Editing an antibody Fv against Tctex-type 1

The target is dynein light chain Tctex-type 1 from Ochrophyta, a small subunit of the dynein motor complex. The sequence used may cover just one domain.

Target: MDFVETGEEFLLEDVDTTIKSAIGSVLNDAVFNASKVNDWSNNIISSGLKGLQSLNRPFKYVLTVIIMQKNGAGLTTAVSTFWDATKDGLCKVTWENASMHCIVTVYGVSLNLDSPSETD

Starting binder: VH: QVQLVQSGAELKKPGSSVKVSCKASGYTFTRYDMNWVKQAPGQGLEWIGRILVLSGRAHYNQDFKDKATLTVDKSTNTAYMELSSLRSEDTAVYYCARLRRLAFVDWGQGTLVTVSS VL: DIQMTQSPSTLSASVGDRVTITCKASENIGILLSWYQQKPGKAPKLLIYGASILQTGVPSRFSGSGSGTDFTLTISSLQPDDFATYYCGQSLRDTFTFGQGTKVEVK

A model of the two together, with the target as the first chain:
């Protein structure tokens, strides 16, 4: 799990576990297949979002999914955000089987954006 | 080294209330949910609810919504569970447990609450 | 709520036996299943999380398998320390539920 600075209610280990379960339930031991990757991507996003919602944390979520065939090519991804790092959170989840890599990036934007003067 | 140390056993009369404490150490208290689990004598495990320590927001098993109230004191790293309107069916050992990787990784030693007329 | 059905409820075994306990979920929970061991008068102890991942400090004779709705805890060679009650628990939903337990006792 790739750690970045994140808000305290954005529990990286639970997010990572939730997303790995979603990826595994869709891809499992499947072999890369270009005609199926769009359906796989949509199913991973749907399952992942449902799992994240069940954590009952005060976030809006955005997911991105990359499915890449293992063929010797390199891939790098980078993320940068302009937000409140004490409230918002990010988790990049990496997964692989014999034939492919999957990278899901989860962004959690806190619903608790209240004015500082609202609480002590 | 993670420790969850619970308050001692309680003997209560029907209709009263009890507040069980769970003092956490060895980790950042606000980074993890605290959960409560009931085990009646000779019975299995039943999840009561969880509290998001940072916000103080609690989520309850429907069966305990009118029975249990979960709170935290972040300044003392202590979670609390209050049981109201005690009945004999509330006689049980109550555990606090820390959720990590969607599993209950760390458990308190348990608090026996006995409700007897 | 997701119901967890555990079997058998009681199992008699001898030291050295291979022990298998099953847990069935009422709906697909992916791999969000954990196994716990409990001895009398003690708190539960996590053995396995994520259906198959061994918790730190748990002996390698314990293993977990399964996904979706059907899950298995296996003790490859039962030791005297393994006589206990075992519970499965699901963590897919915001309501956590446990199986009814399996008591492993001396034959």
């Amino acid at each position: 799990m790739d750690f970045v600075e994140t808000g305290e209610e954005f529990l990286l280990e639970d997010v990572d576990t939730t997303i790995k379960s979603a990826i595994g339930s869709v891809l499992n031991d499947a072999v890369f297949n270009a005609s199926k990757v769009n359906d796989w991507s949509n199913n991973i996003i749907s399952s992942g979002l449902k799992g994240l919602q069940s954590l009952n944390r005060p976030f809006k979520y955005v997911l991105t999914v990359i499915i890449m065939q293992k063929n010797g090519a390199g891939l790098t991804t980078a993320v940068s955000t302009f937000w409140d790092a004490t409230k918002d959170g990010l988790c990049k989840v990496t997964w692989e089987n014999a034939s492919m890599h999957c990278i899901v990036t989860v962004y959690g934007v806190s619903l608790n954006l209240d004015s500082p003067s609202e609480t002590d | 080294q993670v420790q969850l140390v619970q308050s001692g056993a309680e003997l209560k009369k029907p209709g009263s209330s009890v507040k069980v404490s769970c003092k956490a150490s060895g980790y950042t208290f606000t980074r993890y949910d605290m959960n409560w689990v009931k085990q009646a004598p000779g019975q299995g495990l039943e999840w009561i609810g969880r509290i998001l320590v940072l916000s103080g927001r609690a989520h309850y098993n429907q069966d305990f919504k009118d029975k249990a109230t979960l709170t935290v004191d972040k300044s003392t790293n202590t979670a609390y569970m209050e049981l109201s309107s005690l009945r004999s069916e509330d006689t049980a050992v109550y555990y606090c447990a820390r959720l990590r990787r969607l599993a209950f990784v760390d458990w308190g030693q348990g608090t026996l609450v006995t409700v007897s007329s | 709520d997701i119901q967890m059905t555990q079997s058998p409820s009681t199992l008699s075994a001898s030291v050295g036996d291979r022990v298998t306990i099953t847990c069935k979920a009422s709906e697909n929970i992916g791999i969000l299943l954990s196994w716990y061991q409990q001895k009398p008068g003690k708190a539960p102890k996590l053995l396995i999380y994520g259906a198959s991942i061994l918790q730190t400090g748990v002996p390698s004779r314990f293993s977990g398998s399964g996904s979706g709705t059907d899950f298995t805890l296996t003790i490859s060679s039962l030791q005297p320390d393994d006589f206990a009650t075992y519970y499965c628990g699901q963590s897919l939903r915001d309501t956590f539920t446990f199986g009814q337990g399996t008591k492993v006792e001396v034959k």

The site takes in an acidic loop from Thr6 to Leu11, a helical stretch from Glu13 to Asn28, and a helix end and loop from Ser54 to Pro58. Below, "heavy-chain" and "light-chain" always mean the antibody, and numbering runs sequentially along each chain. None of these binders has been made or assayed, so every structure and outcome is computed. Each step edits the best design so far, called the reference, and is compared with it.

Step 1. Is a gain, a loss or no change predicted from heavy-chain Leu102→Ile? Result: A predicted loss. Isoleucine moves the side chain's branch point next to the backbone in CDR-H3. Neither the starting design nor the variant can be placed on the target with confidence, so contacts cannot explain the difference. The starting design remains the reference.

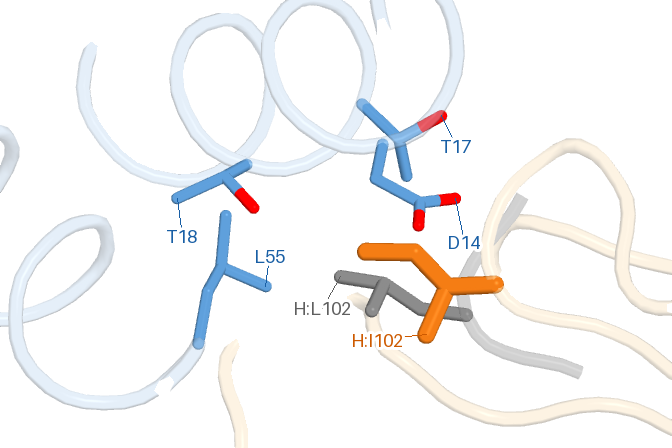
Heavy-chain Leu102→Ile with target Asp14, Thr17, Thr18 and Leu55; in the close-ups the old side chain is gray, the new one orange and the target's residues blue. These views use one predicted model apiece and draw its polar contacts as dashes; only those that persist from model to model count as bonds in the text.

Step 2. Is heavy-chain Arg101→Asn, together with light-chain Ile31→Phe, predicted to harm binding? Result: No, the pair is predicted to help. The model now settles on a pose where it had none. In CDR-H3, heavy-chain Asn101 hydrogen-bonds to target Thr17 and makes a backbone hydrogen bond with Asp14. In CDR-L1, light-chain Phe31 lies against target Ser21 and Gly24, with a backbone hydrogen bond to Ser21. Such small residues plausibly leave room for a flat ring on the helix. Neither edit can be credited alone, and both enter the reference.

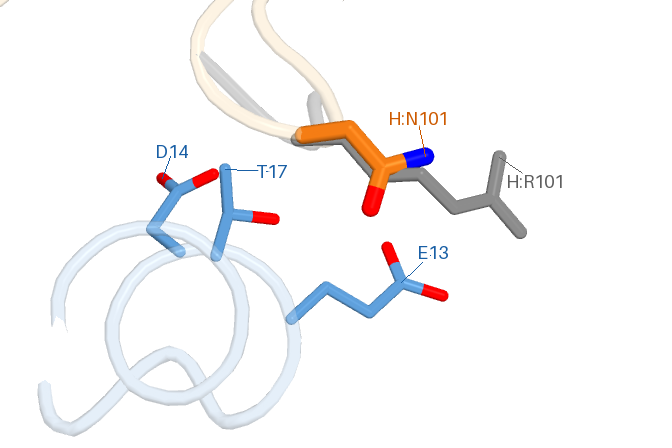
Heavy-chain Arg101→Asn with target Glu13, Asp14 and Thr17.

Step 3. Does the variant with heavy-chain Asp33→Leu and Arg100→Glu enhance modelled binding? Result: No, it greatly reduces modelled binding. In the reference, heavy-chain Asp33 in CDR-H1 forms a salt bridge with target Arg57, while heavy-chain Arg100 in CDR-H3 rests against target Glu13 and forms another. The variant has no reliable pose. Leucine cannot pair with a charge, and glutamate would face a like charge, so either edit could be responsible. Both are dropped.

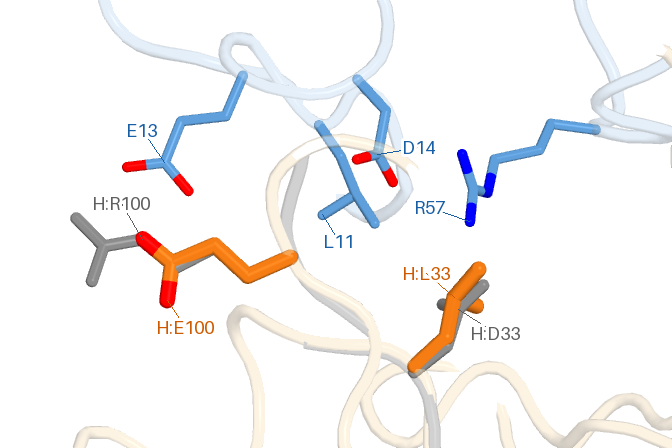
Heavy-chain Asp33→Leu and Arg100→Glu, laid onto the earlier design's pose, with target Leu11, Glu13, Asp14 and Arg57.

Step 4. Should someone weighing heavy-chain Arg57→Ser expect better or worse binding than the reference? Result: Neither; predicted binding is about the same. This CDR-H2 arginine only grazes target Glu9, Pro58 and Asn112, and serine makes no lasting contact. The position seems peripheral, with little to lose from a shorter, neutral side chain. The reference keeps arginine.

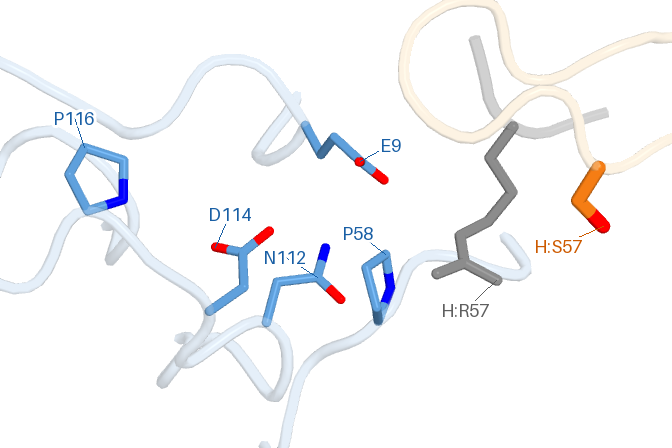
Heavy-chain Arg57→Ser with target Glu9, Pro58, Asn112, Asp114 and Pro116.

Step 5. Is heavy-chain Arg31→Asp predicted to strengthen or weaken binding? Result: It is predicted to weaken it sharply. The arginine, in CDR-H1, hydrogen-bonds to target Thr6, and with aspartate the pose becomes uncertain. A long, positive side chain likely suits this glutamate-rich loop, whereas a short, negative one loses reach and may be repelled. The edit is discarded.

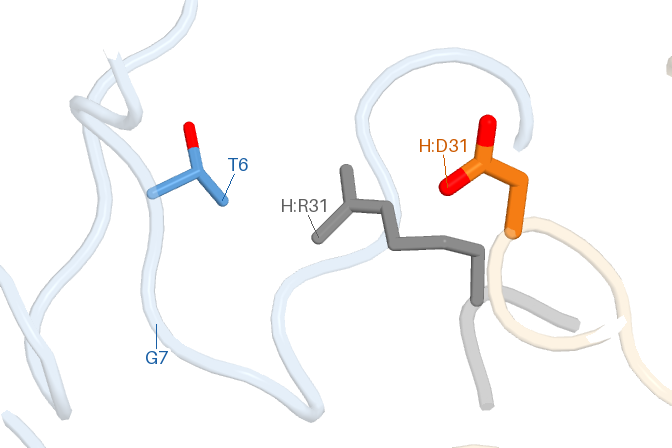
Heavy-chain Arg31→Asp with target Thr6 and Gly7.

Step 6. Does light-chain Leu32→Ile bring a predicted gain, loss or no change? Result: A predicted loss. The leucine, in CDR-L1, sits against target Ser21, while the isoleucine variant cannot be confidently docked. The two side chains match in size and are both hydrophobic, which suggests that shape matters against this helix. Leucine stays.

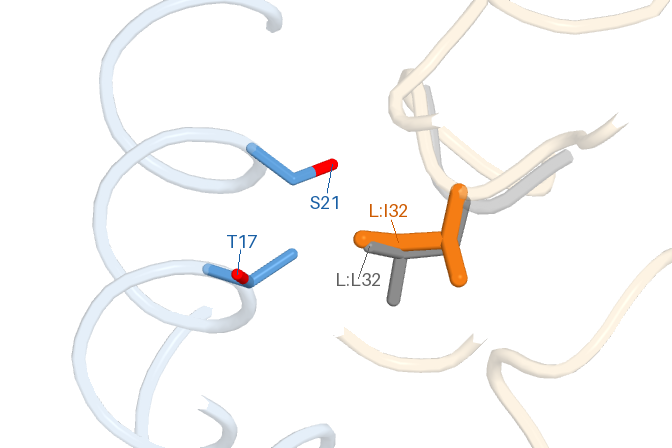
Light-chain Leu32→Ile with target Thr17 and Ser21.

Step 7. Are heavy-chain Arg31→Lys and Leu54→Phe together deleterious to predicted binding? Result: No, they are predicted to be advantageous. Heavy-chain position 31 trades its hydrogen bond to target Thr6 for packing and a salt bridge with target Glu8. In CDR-H2, heavy-chain Phe54 leans on Glu8 as the leucine did, and heavy-chain Ser55 gains a backbone hydrogen bond to target Glu9. A kept positive charge and a broader ring may fit the acidic loop more closely, though their shares cannot be separated. Both edits are carried forward.

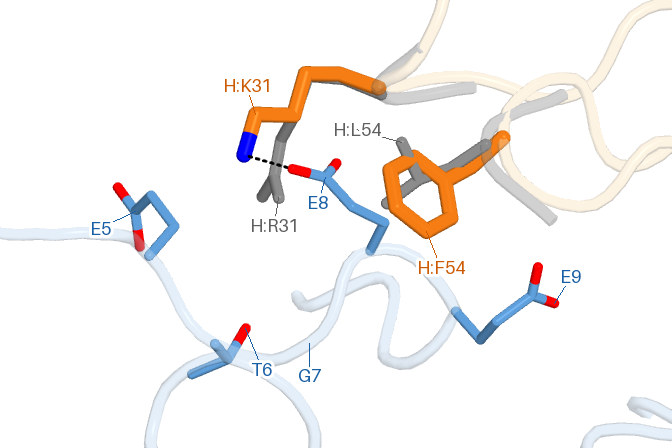
Heavy-chain Arg31→Lys and Leu54→Phe with target Glu5, Thr6, Gly7, Glu8 and Glu9.

Step 8. Does heavy-chain Arg100→Lys enhance binding in the model? Result: No, it reduces predicted binding. Lysine still touches target Glu13 but does not form the arginine's salt bridge. Positive charge alone appears insufficient here; arginine's longer reach and broad guanidinium group probably meet the carboxylate better. The reference is unchanged.

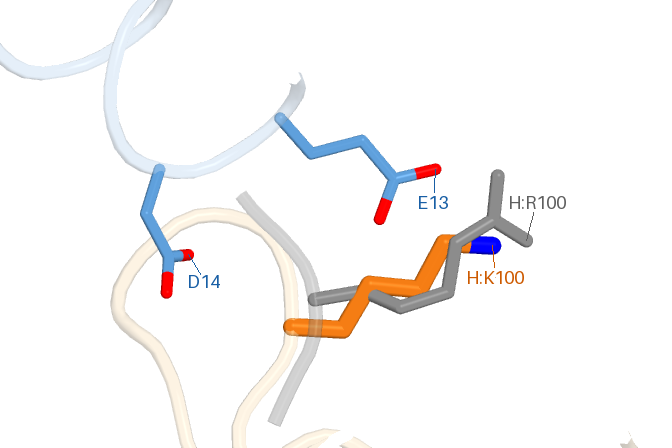
Heavy-chain Arg100→Lys with target Glu13 and Asp14.

Step 9. Would the heavy-chain Lys31→Asn variant be expected to bind better or worse than the reference? Result: Much worse; predicted binding drops steeply. The lysine lies along target Glu8 and pairs with its charge, whereas the asparagine variant has no dependable pose. Since neutral asparagine fares badly just as aspartate does, avoiding repulsion is apparently not enough. The position seems to need length, positive charge or both, and lysine is retained.

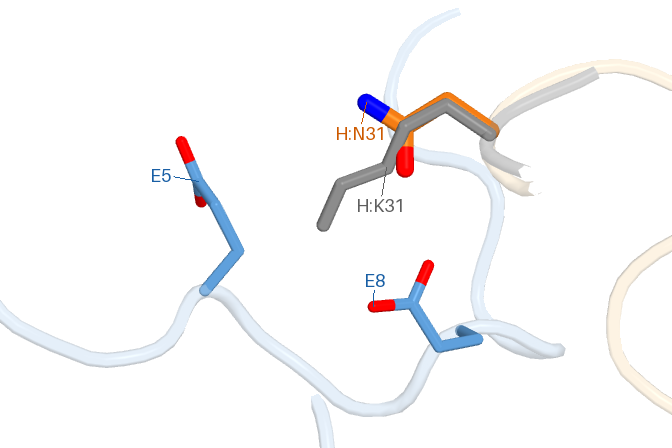
Heavy-chain Lys31→Asn, laid onto the earlier design's pose, with target Glu5 and Glu8.

Step 10. Does the model have heavy-chain Tyr32→Phe strengthening or weakening binding? Result: Neither; predicted binding stays about the same. The CDR-H1 tyrosine only brushes target Glu13, and phenylalanine is similarly light on Leu11 and Glu13. The hydroxyl seems to contribute little at the interface. Tyrosine remains in the reference.

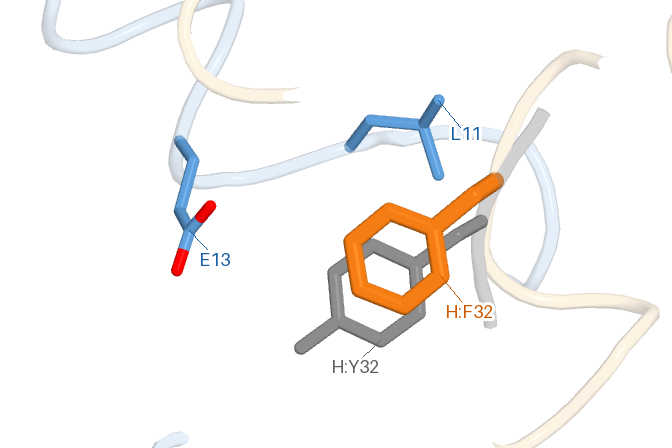
Heavy-chain Tyr32→Phe with target Leu11 and Glu13.

Step 11. What is predicted for heavy-chain Asn101→Gln: gain, loss or no change? Result: Essentially no predicted change. The longer amide gives up the hydrogen bonds to target Asp14 and Thr17 and settles against Glu13. Heavy-chain Ser55 also loses its backbone hydrogen bond to target Glu9. The new packing may offset these losses, or the bonds may be worth little. The edit is not adopted.

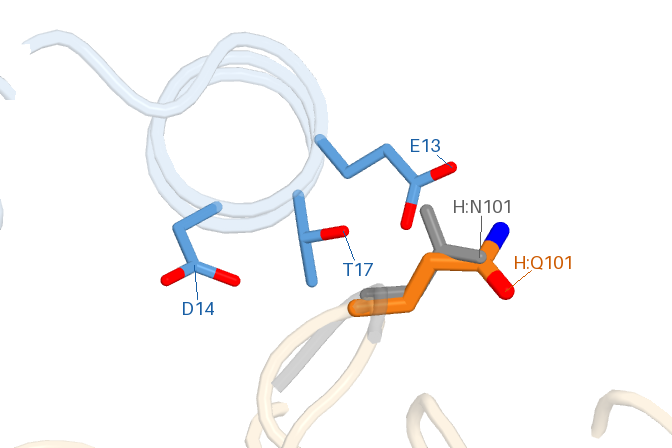
Heavy-chain Asn101→Gln with target Glu13, Asp14 and Thr17.

Step 12. Is heavy-chain Asn101→Tyr predicted to be deleterious to binding? Result: No, it is predicted to improve binding. Tyrosine drops the hydrogen bond to target Thr17 but keeps the backbone one with Asp14, and it both presses against Glu13 and hydrogen-bonds to it. Light-chain Phe31 also gains contact with target Asn28. Tyrosine's advantage may lie in combining packing with hydrogen bonding, where asparagine and glutamine each offer only one. This variant becomes the reference.

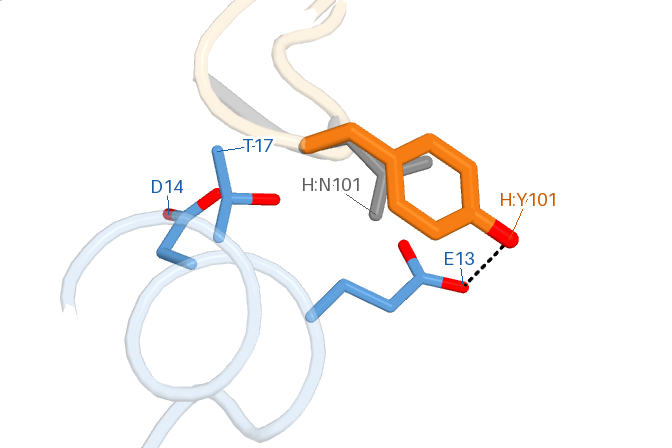
Heavy-chain Asn101→Tyr with target Glu13, Asp14 and Thr17.

Step 13. Does heavy-chain Arg50→Trp enhance computed binding? Result: No, it reduces computed binding. This CDR-H2 arginine hydrogen-bonds to the backbone of target Leu55, despite sitting near the like charge of target Arg57. Tryptophan removes both the bond and the charge and rests on target Asn56. Meanwhile light-chain Asp94 loses its hydrogen bond and packing with Asn56, and light-chain Phe31 loses target Asn28. The bulky ring probably disrupts more than it adds, and arginine stays.

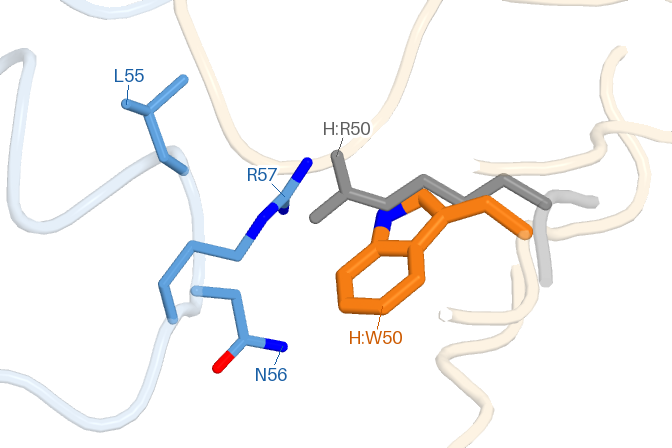
Heavy-chain Arg50→Trp with target Leu55, Asn56 and Arg57.

Step 14. Is the heavy-chain Leu99→Val variant expected to bind better or worse than the reference? Result: Better; predicted binding improves. Both side chains at this CDR-H3 position merely skim target Asp14, so direct contact does not explain the gain. Heavy-chain Asp33, however, is no longer close to the like charge of Asp14. The smaller valine may let the loops shift and ease that repulsion. The edit is kept.

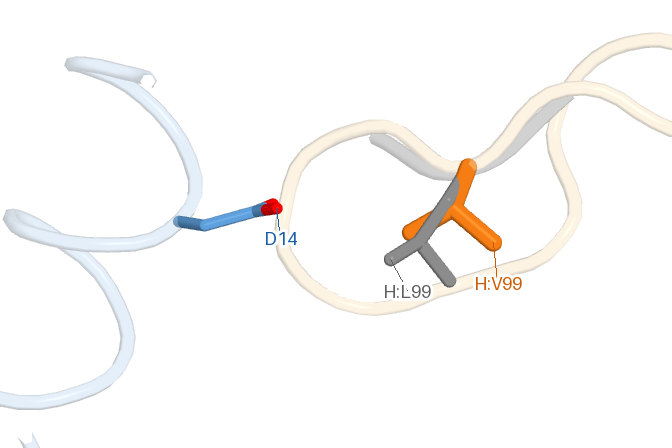
Heavy-chain Leu99→Val with target Asp14.

The best design overall is the step 14 variant, carrying heavy-chain Arg31→Lys, Leu54→Phe, Leu99→Val and Arg101→Tyr, plus light-chain Ile31→Phe. It is predicted to bind far better than the start, with moderate confidence in the modelled interface.

Final binder: VH: QVQLVQSGAELKKPGSSVKVSCKASGYTFTKYDMNWVKQAPGQGLEWIGRILVFSGRAHYNQDFKDKATLTVDKSTNTAYMELSSLRSEDTAVYYCARVRYLAFVDWGQGTLVTVSS VL: DIQMTQSPSTLSASVGDRVTITCKASENIGFLLSWYQQKPGKAPKLLIYGASILQTGVPSRFSGSGSGTDFTLTISSLQPDDFATYYCGQSLRDTFTFGQGTKVEVK

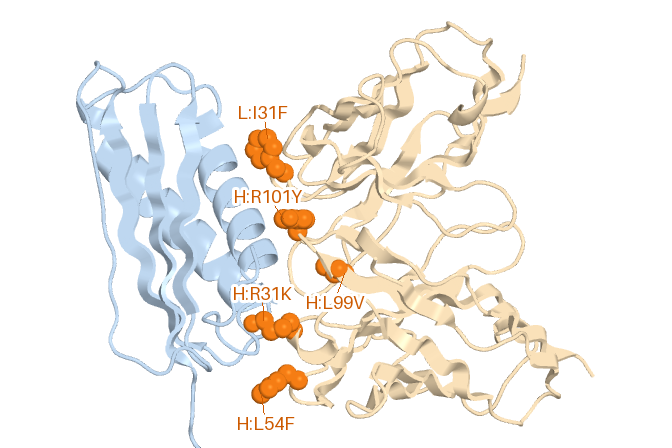
The whole final complex, with the target pale blue, the binder pale orange and side chains that differ from the start as orange spheres.

What does this target want from a binder? At the acidic loop, the predictions favor a long, positive side chain at heavy-chain 31, although in the final model the lysine hydrogen-bonds to the backbone of target Gly7 instead of pairing with Glu8. Alongside it, heavy-chain Phe54 covers target Glu8 and Glu9, Leu52 lies against target Glu9 and Arg57, and Ser55 hydrogen-bonds to target Glu9.

Along the helix, they favor heavy-chain Arg100 for its salt bridge to target Glu13, an aromatic Tyr101 against the same residue, and the compact Val99 beside them. Leucine is preferred at heavy-chain 102, on target Asp14 and Thr17, and at light-chain 32, on target Thr17 and Ser21. Light-chain Phe31 covers target Ser21 and Gly24, though it is never tried alone.

Around target Ser54 to Arg57, they favor keeping the polar network: heavy-chain Asp33 with target Arg57, heavy-chain Arg50 with the Leu55 backbone, and light-chain Asp94 with Ser54 and Asn56.

The predictions argue against short neutral or acidic residues at heavy-chain 31, lysine at heavy-chain 100, removing both salt bridges at heavy-chain 33 and 100, tryptophan at heavy-chain 50, and isoleucine at heavy-chain 102 or light-chain 32. The edits tried at heavy-chain 32 and 57 make little predicted difference.